# Nanobody variants against a class I cytochrome c

The target was a class I cytochrome c from Pseudomonadota.

Target sequence: MKLLTTLFLAGGLMTASFAYAAPDADAAQALLKKSNCTKCHSVDKKKDGPAYKEVAKKYKGKADAEAKLLTHITTGPMIEIDGVKEEHSKVKSSDVAEQKNLVQWILSL

Starting nanobody, numbered sequentially: QLQLVESGGGLVQAGGSMRLSCAASRNSDDYTMGWHRQAPGKQRELVAKILGDITAYADSVKGRFTISRDNTKNTVYLQMNSLKVEDTAVYYCAAKDHDTQEYYWGQGTQVTVSS

Predicted structure:
Amino acid sequence: MKLLTTLFLAGGLMTASFAYAAPDADAAQALLKKSNCTKCHSVDKKKDGPAYKEVAKKYKGKADAEAKLLTHITTGPMIEIDGVKEEHSKVKSSDVAEQKNLVQWILSL
Amino acid sequence: QLQLVESGGGLVQAGGSMRLSCAASRNSDDYTMGWHRQAPGKQRELVAKILGDITAYADSVKGRFTISRDNTKNTVYLQMNSLKVEDTAVYYCAAKDHDTQEYYWGQGTQVTVSS
């Protein structure tokens, strides 16, 4: 009875861990504007960079998606646009929670 | 309509320097400003671009050319140093609207580098 009670409590806590906080879309969009991301990206339409819906589609089902996108927006990797190489812009936030919220919002599109 | 007027081209000896200017008819902050060039018999190619503080260069001009802007004059510059005969081309100022992806072009200015 004590072992069953422990398993029941652990099982109940595990199901409670399914309460996902949806990303804060308003905060994500504010950070995009602050970081000038909208000059190259939109949700639906390709610009110099891909549409965010296409980014979300590319990473669907990939376990490393969040980590890869975080690296992309924080390290400024070399990219190529119109035949020239340039450093990708970095997000204008050092707050990891803000950075993760942006990436999670992009992946939810 | 946004209008672009280039100036500053001409004849220069190899190893020399030249500065091109591109005056925009109105505020150009919302555009990616750039310089393209077209040598005889070749396709037009992007040389340098600027958007806000972000600049990018073709590999062939990196370290020799610098794009800059003066927002108070709606003017974009291309400083060209260590010029080579291969830099001979018509140089075009361009403005790219990021929302429509349309280009506005100047009429071009000839740069001739003699050996």

All structures and outcomes here were computed from predicted complexes and their interfaces, not measured.

## Step 1: Q101M

Q101M replaced a glutamine in the binder's CDR3 that lay against target K47. The mutation was predicted to improve binding and became the baseline.

M101 covered both K47 and D48 of the target, probably because its flexible, nonpolar chain suited their aliphatic portions. Binder D30 and H98 gained backbone hydrogen bonds to target K39 and K47, respectively, while binder D99 lost its salt bridge to K47.

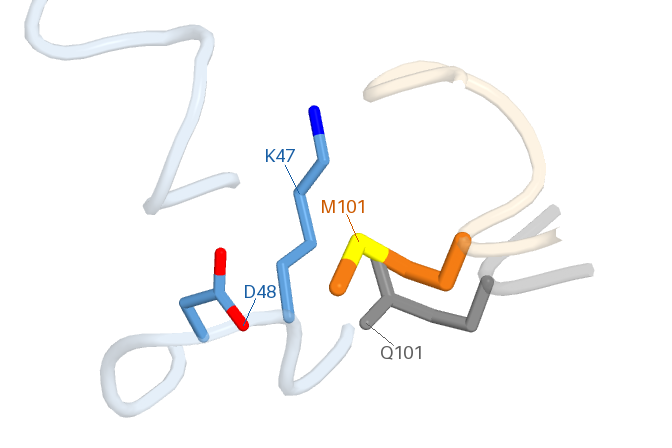
Q101M, with the old side chain in gray, the new one in orange and target K47 and D48 in blue. In every panel, a dashed line is a polar contact in that particular model; the discussion ignores those that don't recur across predictions.

## Step 2: H98F and M101G

H98F and M101G changed CDR3 together. H98 had rested on target K39, hydrogen-bonded to its backbone and made a backbone hydrogen bond to target K47; M101 had covered K47 and D48. The pair was computed to be highly unfavorable and was dropped.

No reliable binding pose emerged. Losing the histidine's polar ring, the methionine's packing or both could have been responsible.

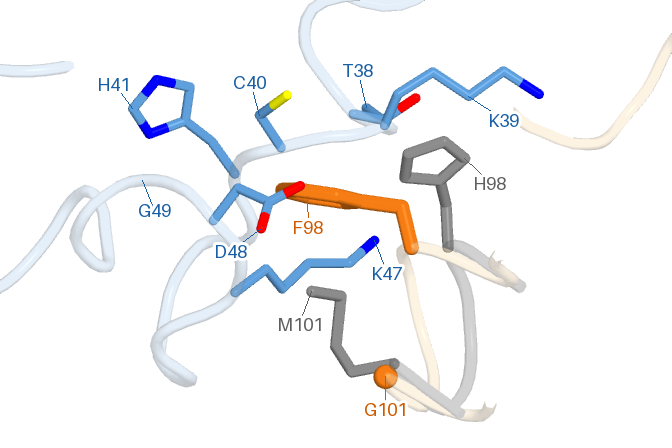
H98F and M101G laid onto the earlier pose, near target K39, K47 and D48.

## Step 3: D97H

D97H altered a CDR3 residue that had no persistent contact with the target. It was computed to be favorable and was carried forward.

H97 made no lasting contact either. Binder D99 regained its salt bridge to target K47, while target K39 lost its hydrogen bonds with binder D30 and H98 and a salt bridge with D30. The benefit may have come indirectly, through loop shape or charge, since these exchanges did not clearly explain it.

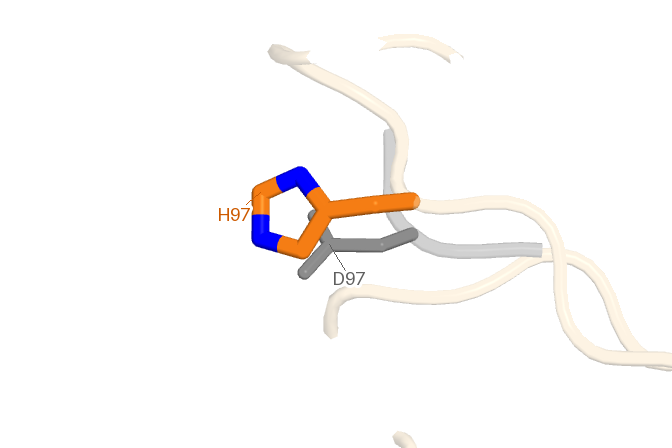
D97H, with no target residue near enough to be drawn.

## Step 4: A56L and H98R

This step combined A56L in CDR2 with H98R in CDR3. The alanine had touched target E86, and the histidine target K39 and K47. Together they were predicted to impair binding severely, so the baseline stood.

The nanobody could not be placed with confidence. Either larger side chain might have crowded the interface, but neither was tested alone.

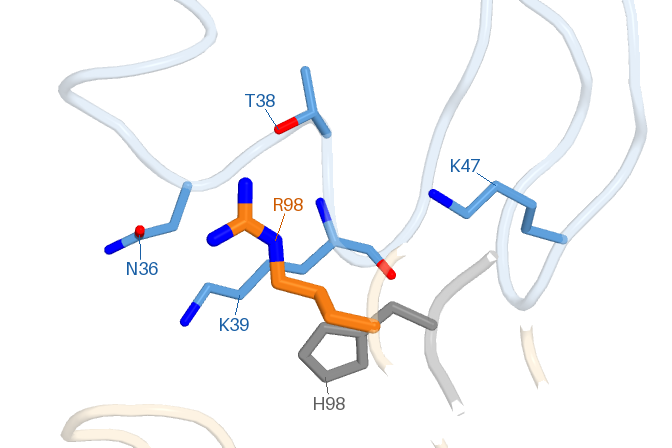
H98R superimposed on the earlier pose, with target N36, T38, K39 and K47.

## Step 5: M101G

M101G, now on its own, removed the binder side chain lying across target K47 and D48. The change was computed to be unfavorable and was not kept.

Glycine held no stable contact, and binder H98 lost its backbone hydrogen bond to target K47. The methionine probably both supplied packing and steadied the neighboring loop.

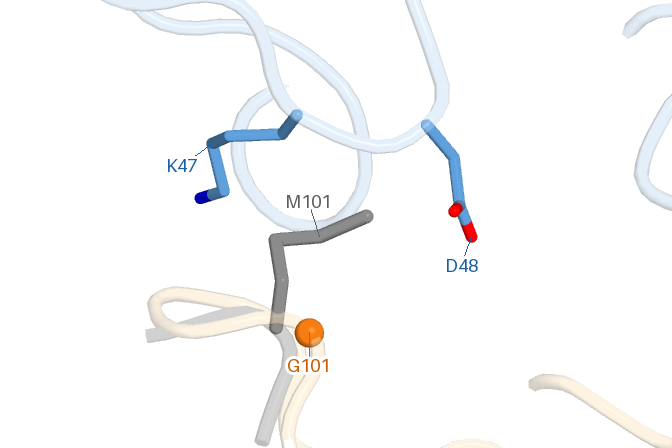
M101G beside target K47 and D48.

## Step 6: L51D

In CDR2, L51D put an acid in place of a leucine that leaned on target K39. Predicted binding was essentially unchanged, and the baseline kept its leucine.

D51 preserved the packing and added a salt bridge to K39. The cost of stripping water from the charged groups may have cancelled their attraction.

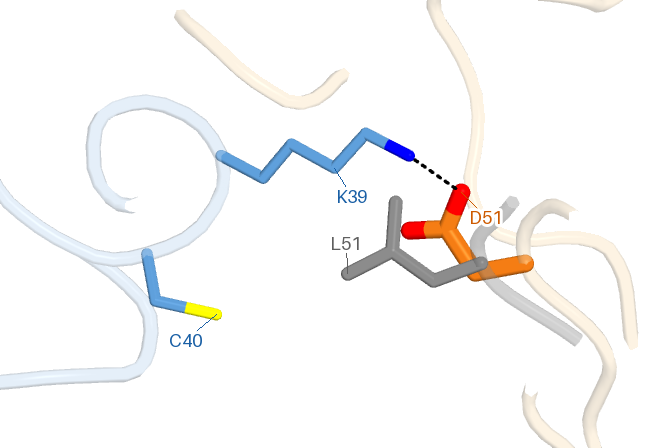
L51D with target K39 and C40.

## Step 7: D99Q

D99Q neutralized the CDR3 aspartate that formed a salt bridge with target K47. This mutation was predicted to impair binding greatly and was discarded.

The glutamine only grazed K47, suggesting that a neutral amide could not stand in for the carboxylate in this baseline.

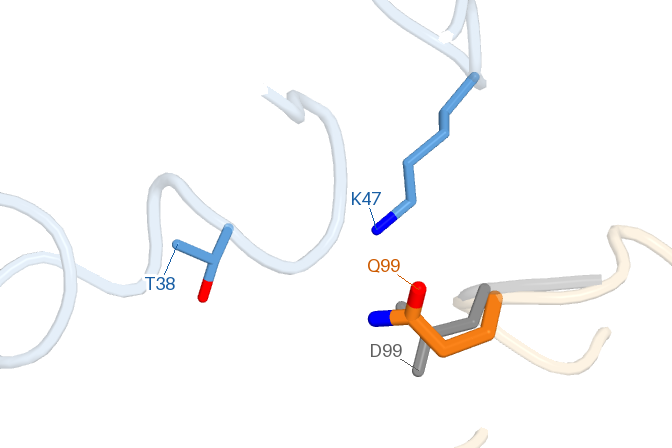
D99Q near target T38 and K47.

## Step 8: K96R

K96R exchanged one positive side chain for another in CDR3, where the lysine formed salt bridges with target D48 and D82. The swap was computed to be strongly unfavorable, and lysine stayed.

Arginine made both salt bridges too, so the contacts did not account for the penalty. Its broad guanidinium group may have fitted between the acids less comfortably than a compact ammonium group.

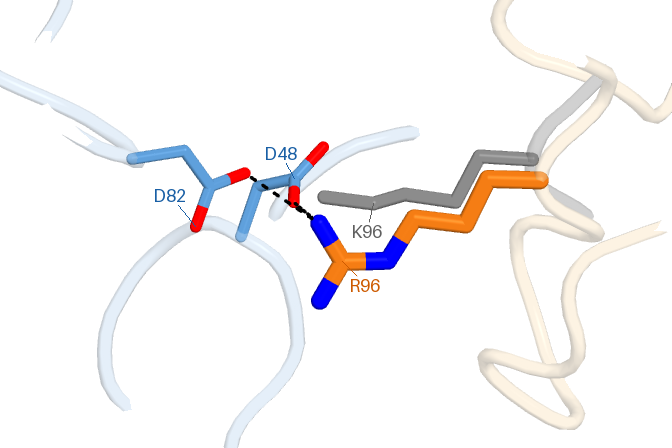
K96R with target D48 and D82.

## Step 9: I54F

I54F introduced an aromatic ring in CDR2, where isoleucine had brushed target E86 and S89. It was predicted to impair binding and was set aside.

F54 kept no consistent contact with the target. A rigid, nonpolar ring was probably a poor match for this polar patch.

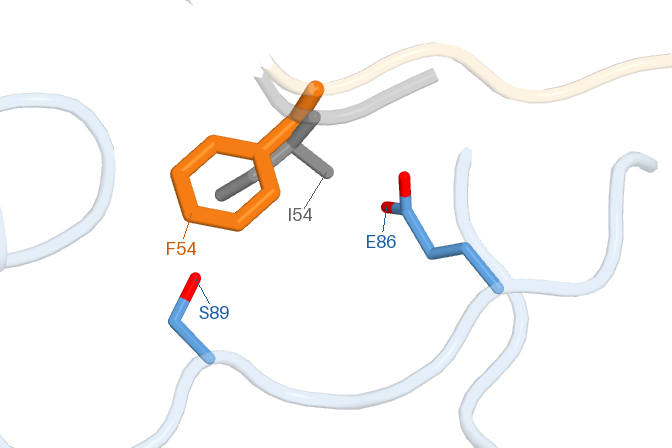
I54F alongside target E86 and S89.

## Step 10: Y103L

The CDR3 tyrosine replaced in Y103L had made only light contact with target D82. Leucine was computed to be unfavorable, leaving the baseline as it was.

Even that light contact disappeared. Leucine is shorter and has no hydroxyl to offer a carboxylate, which may explain the loss.

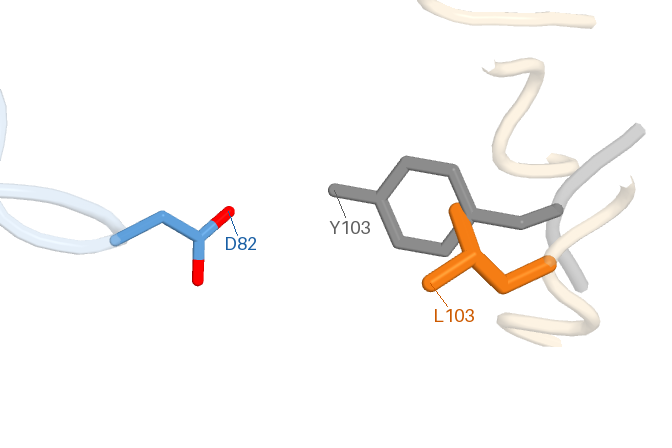
Y103L and target D82.

## Step 11: M101W

M101W placed a bulky indole where the binder's methionine met target K47 and D48. Computed to be very unfavorable, it went no further.

The variant had no dependable pose. Taken with glutamine and glycine, this suggested that the site suited a slender, flexible, nonpolar side chain, and that more bulk was no substitute.

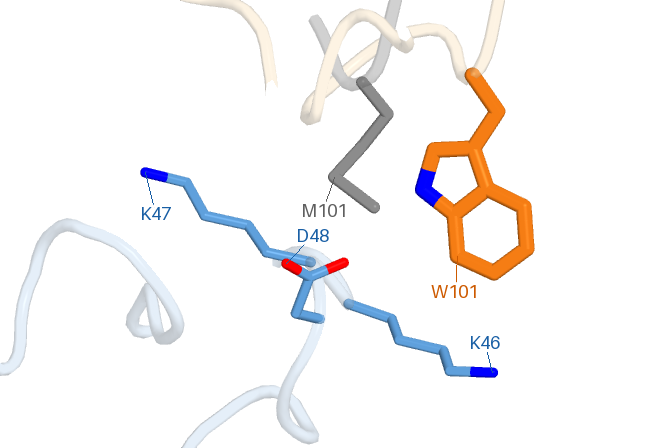
M101W near target K46, K47 and D48.

## Step 12: K96G

K96G removed the binder side chain that bridged target D48 and D82. The mutation was predicted to impair binding sharply and was rejected.

No convincing complex was obtained. Glycine presumably left both acids without their partner and may have loosened CDR3. Since arginine had also fared badly, both the charge and the shape of lysine seemed to matter.

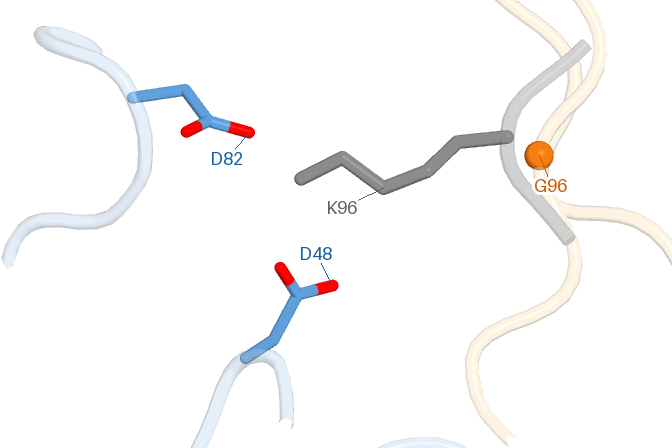
K96G overlaid on the earlier pose, with target D48 and D82.

## Step 13: L51M and M101G

L51M was paired with M101G, changing the binder's leucine on target K39 and its methionine on target K47 and D48. The combination was computed to be unfavorable and was not adopted.

M51 lay against target K39 and C40, whereas G101 had no lasting contact. Because M101G had been unfavorable alone, it was the likelier cause.

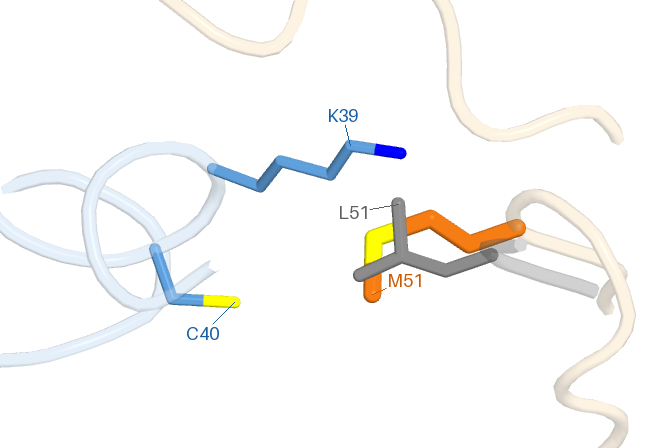
L51M from the double mutant, with target K39 and C40.

## Step 14: L51M

L51M alone replaced the CDR2 leucine resting on target K39. It was predicted to improve binding and joined the baseline, supporting the view that glycine had caused the previous penalty.

M51 sat on K39 just as leucine had, so no new contact explained the gain. An unbranched chain may have followed the lysine's aliphatic stem more closely.

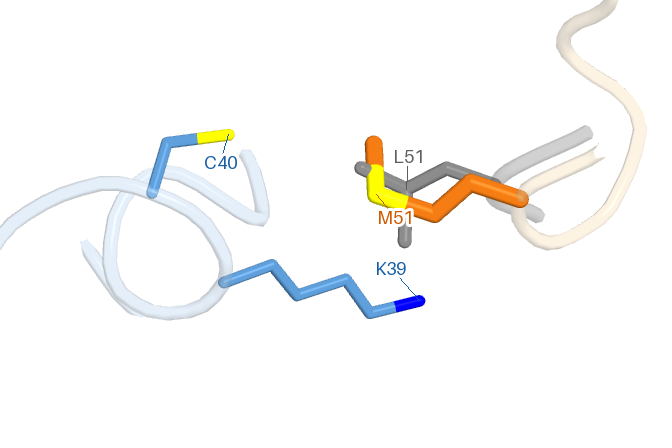
L51M alone, beside target K39 and C40.

## Step 15: M51W and Y103S

M51W enlarged the binder residue on target K39, while Y103S shortened a tyrosine that, in this baseline, hydrogen-bonded to target D82. The two were predicted to impair binding substantially, and neither was retained.

W51 still touched K39, but S103 lost hold of the target, and binder M101 slipped off target D48. The missing tyrosine plausibly contributed, given Y103L, although the tryptophan's share could not be separated.

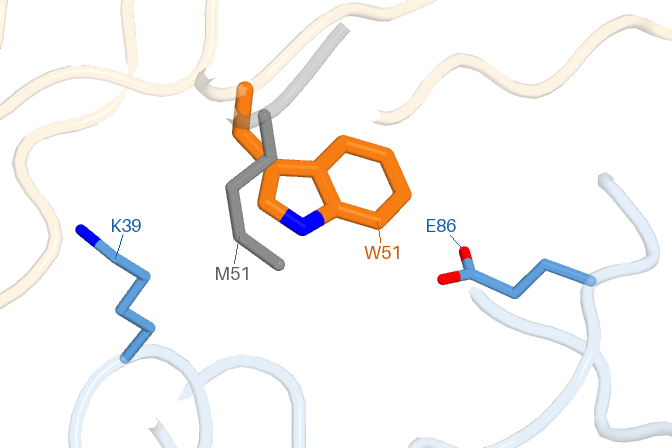
M51W with target K39 and E86.

## Step 16: D99R

D99R reversed the charge of the CDR3 residue paired with target K47. The reversal was computed to be unfavorable, so aspartate remained.

R99 scarcely reached K47. As with glutamine, losing the salt bridge was the likely cost, though the contacts did not reveal why arginine's penalty was the milder one.

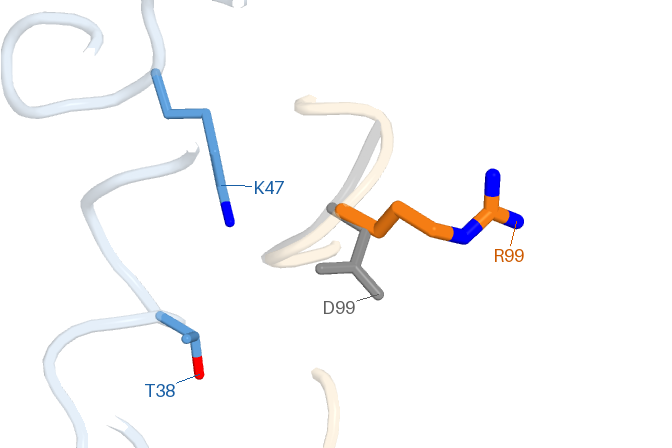
D99R beside target T38 and K47.

## Step 17: G52D and I54R

G52D and I54R added opposite charges to CDR2. The glycine had no regular target contact, and the isoleucine only skimmed target S89. The pair was predicted to improve binding and became the baseline.

D52 formed a salt bridge with target K39, while R54 lay against S89 and hydrogen-bonded to it. Both seemed well matched to this polar surface, but neither could be credited individually.

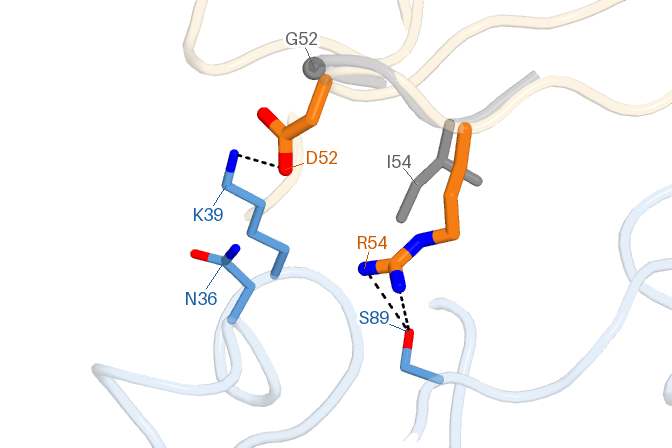
G52D and I54R with target N36, K39 and S89.

## The resulting design

The best design came from step 17 and carried L51M, G52D, I54R, D97H and Q101M. It was predicted to bind far better than the starting nanobody, with a confidently modelled interface.

Final sequence: QLQLVESGGGLVQAGGSMRLSCAASRNSDDYTMGWHRQAPGKQRELVAKIMDDRTAYADSVKGRFTISRDNTKNTVYLQMNSLKVEDTAVYYCAAKHHDTMEYYWGQGTQVTVSS

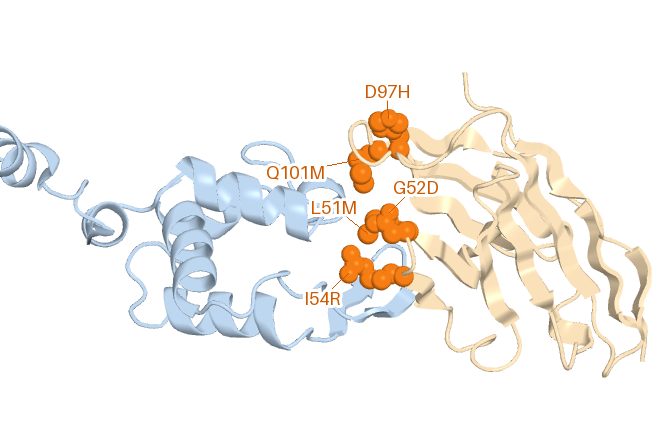
The whole final complex, with the target in pale blue, the binder in pale orange and side chains that differ from the start as orange spheres.

## What this target wants from a binder

The predictions favored complementary charges supported by flexible packing. In CDR3, that meant lysine at 96 for target D48 and D82, aspartate at 99 for target K47, methionine at 101 across K47 and D48, and tyrosine at 103 for D82. Histidine was preferred over aspartate at 97 despite having no steady contact. Binder H98 engaged target K39 and K47, although it was only ever replaced alongside another mutation.

In CDR2, the predictions favored methionine at 51 against target K39 and C40, plus the combination of aspartate at 52 and arginine at 54 for target K39 and S89. Binder K49 paired with target E86 and framework L46 rested on target V84, but neither was varied.

The changes to avoid, by these predictions, were arginine or glycine at 96, loss of the acid at 99, glycine or tryptophan at 101, phenylalanine at 54 and smaller replacements for the tyrosine at 103. A salt bridge alone did not ensure a computed gain; the shape of the side chain carrying the charge appeared to matter too.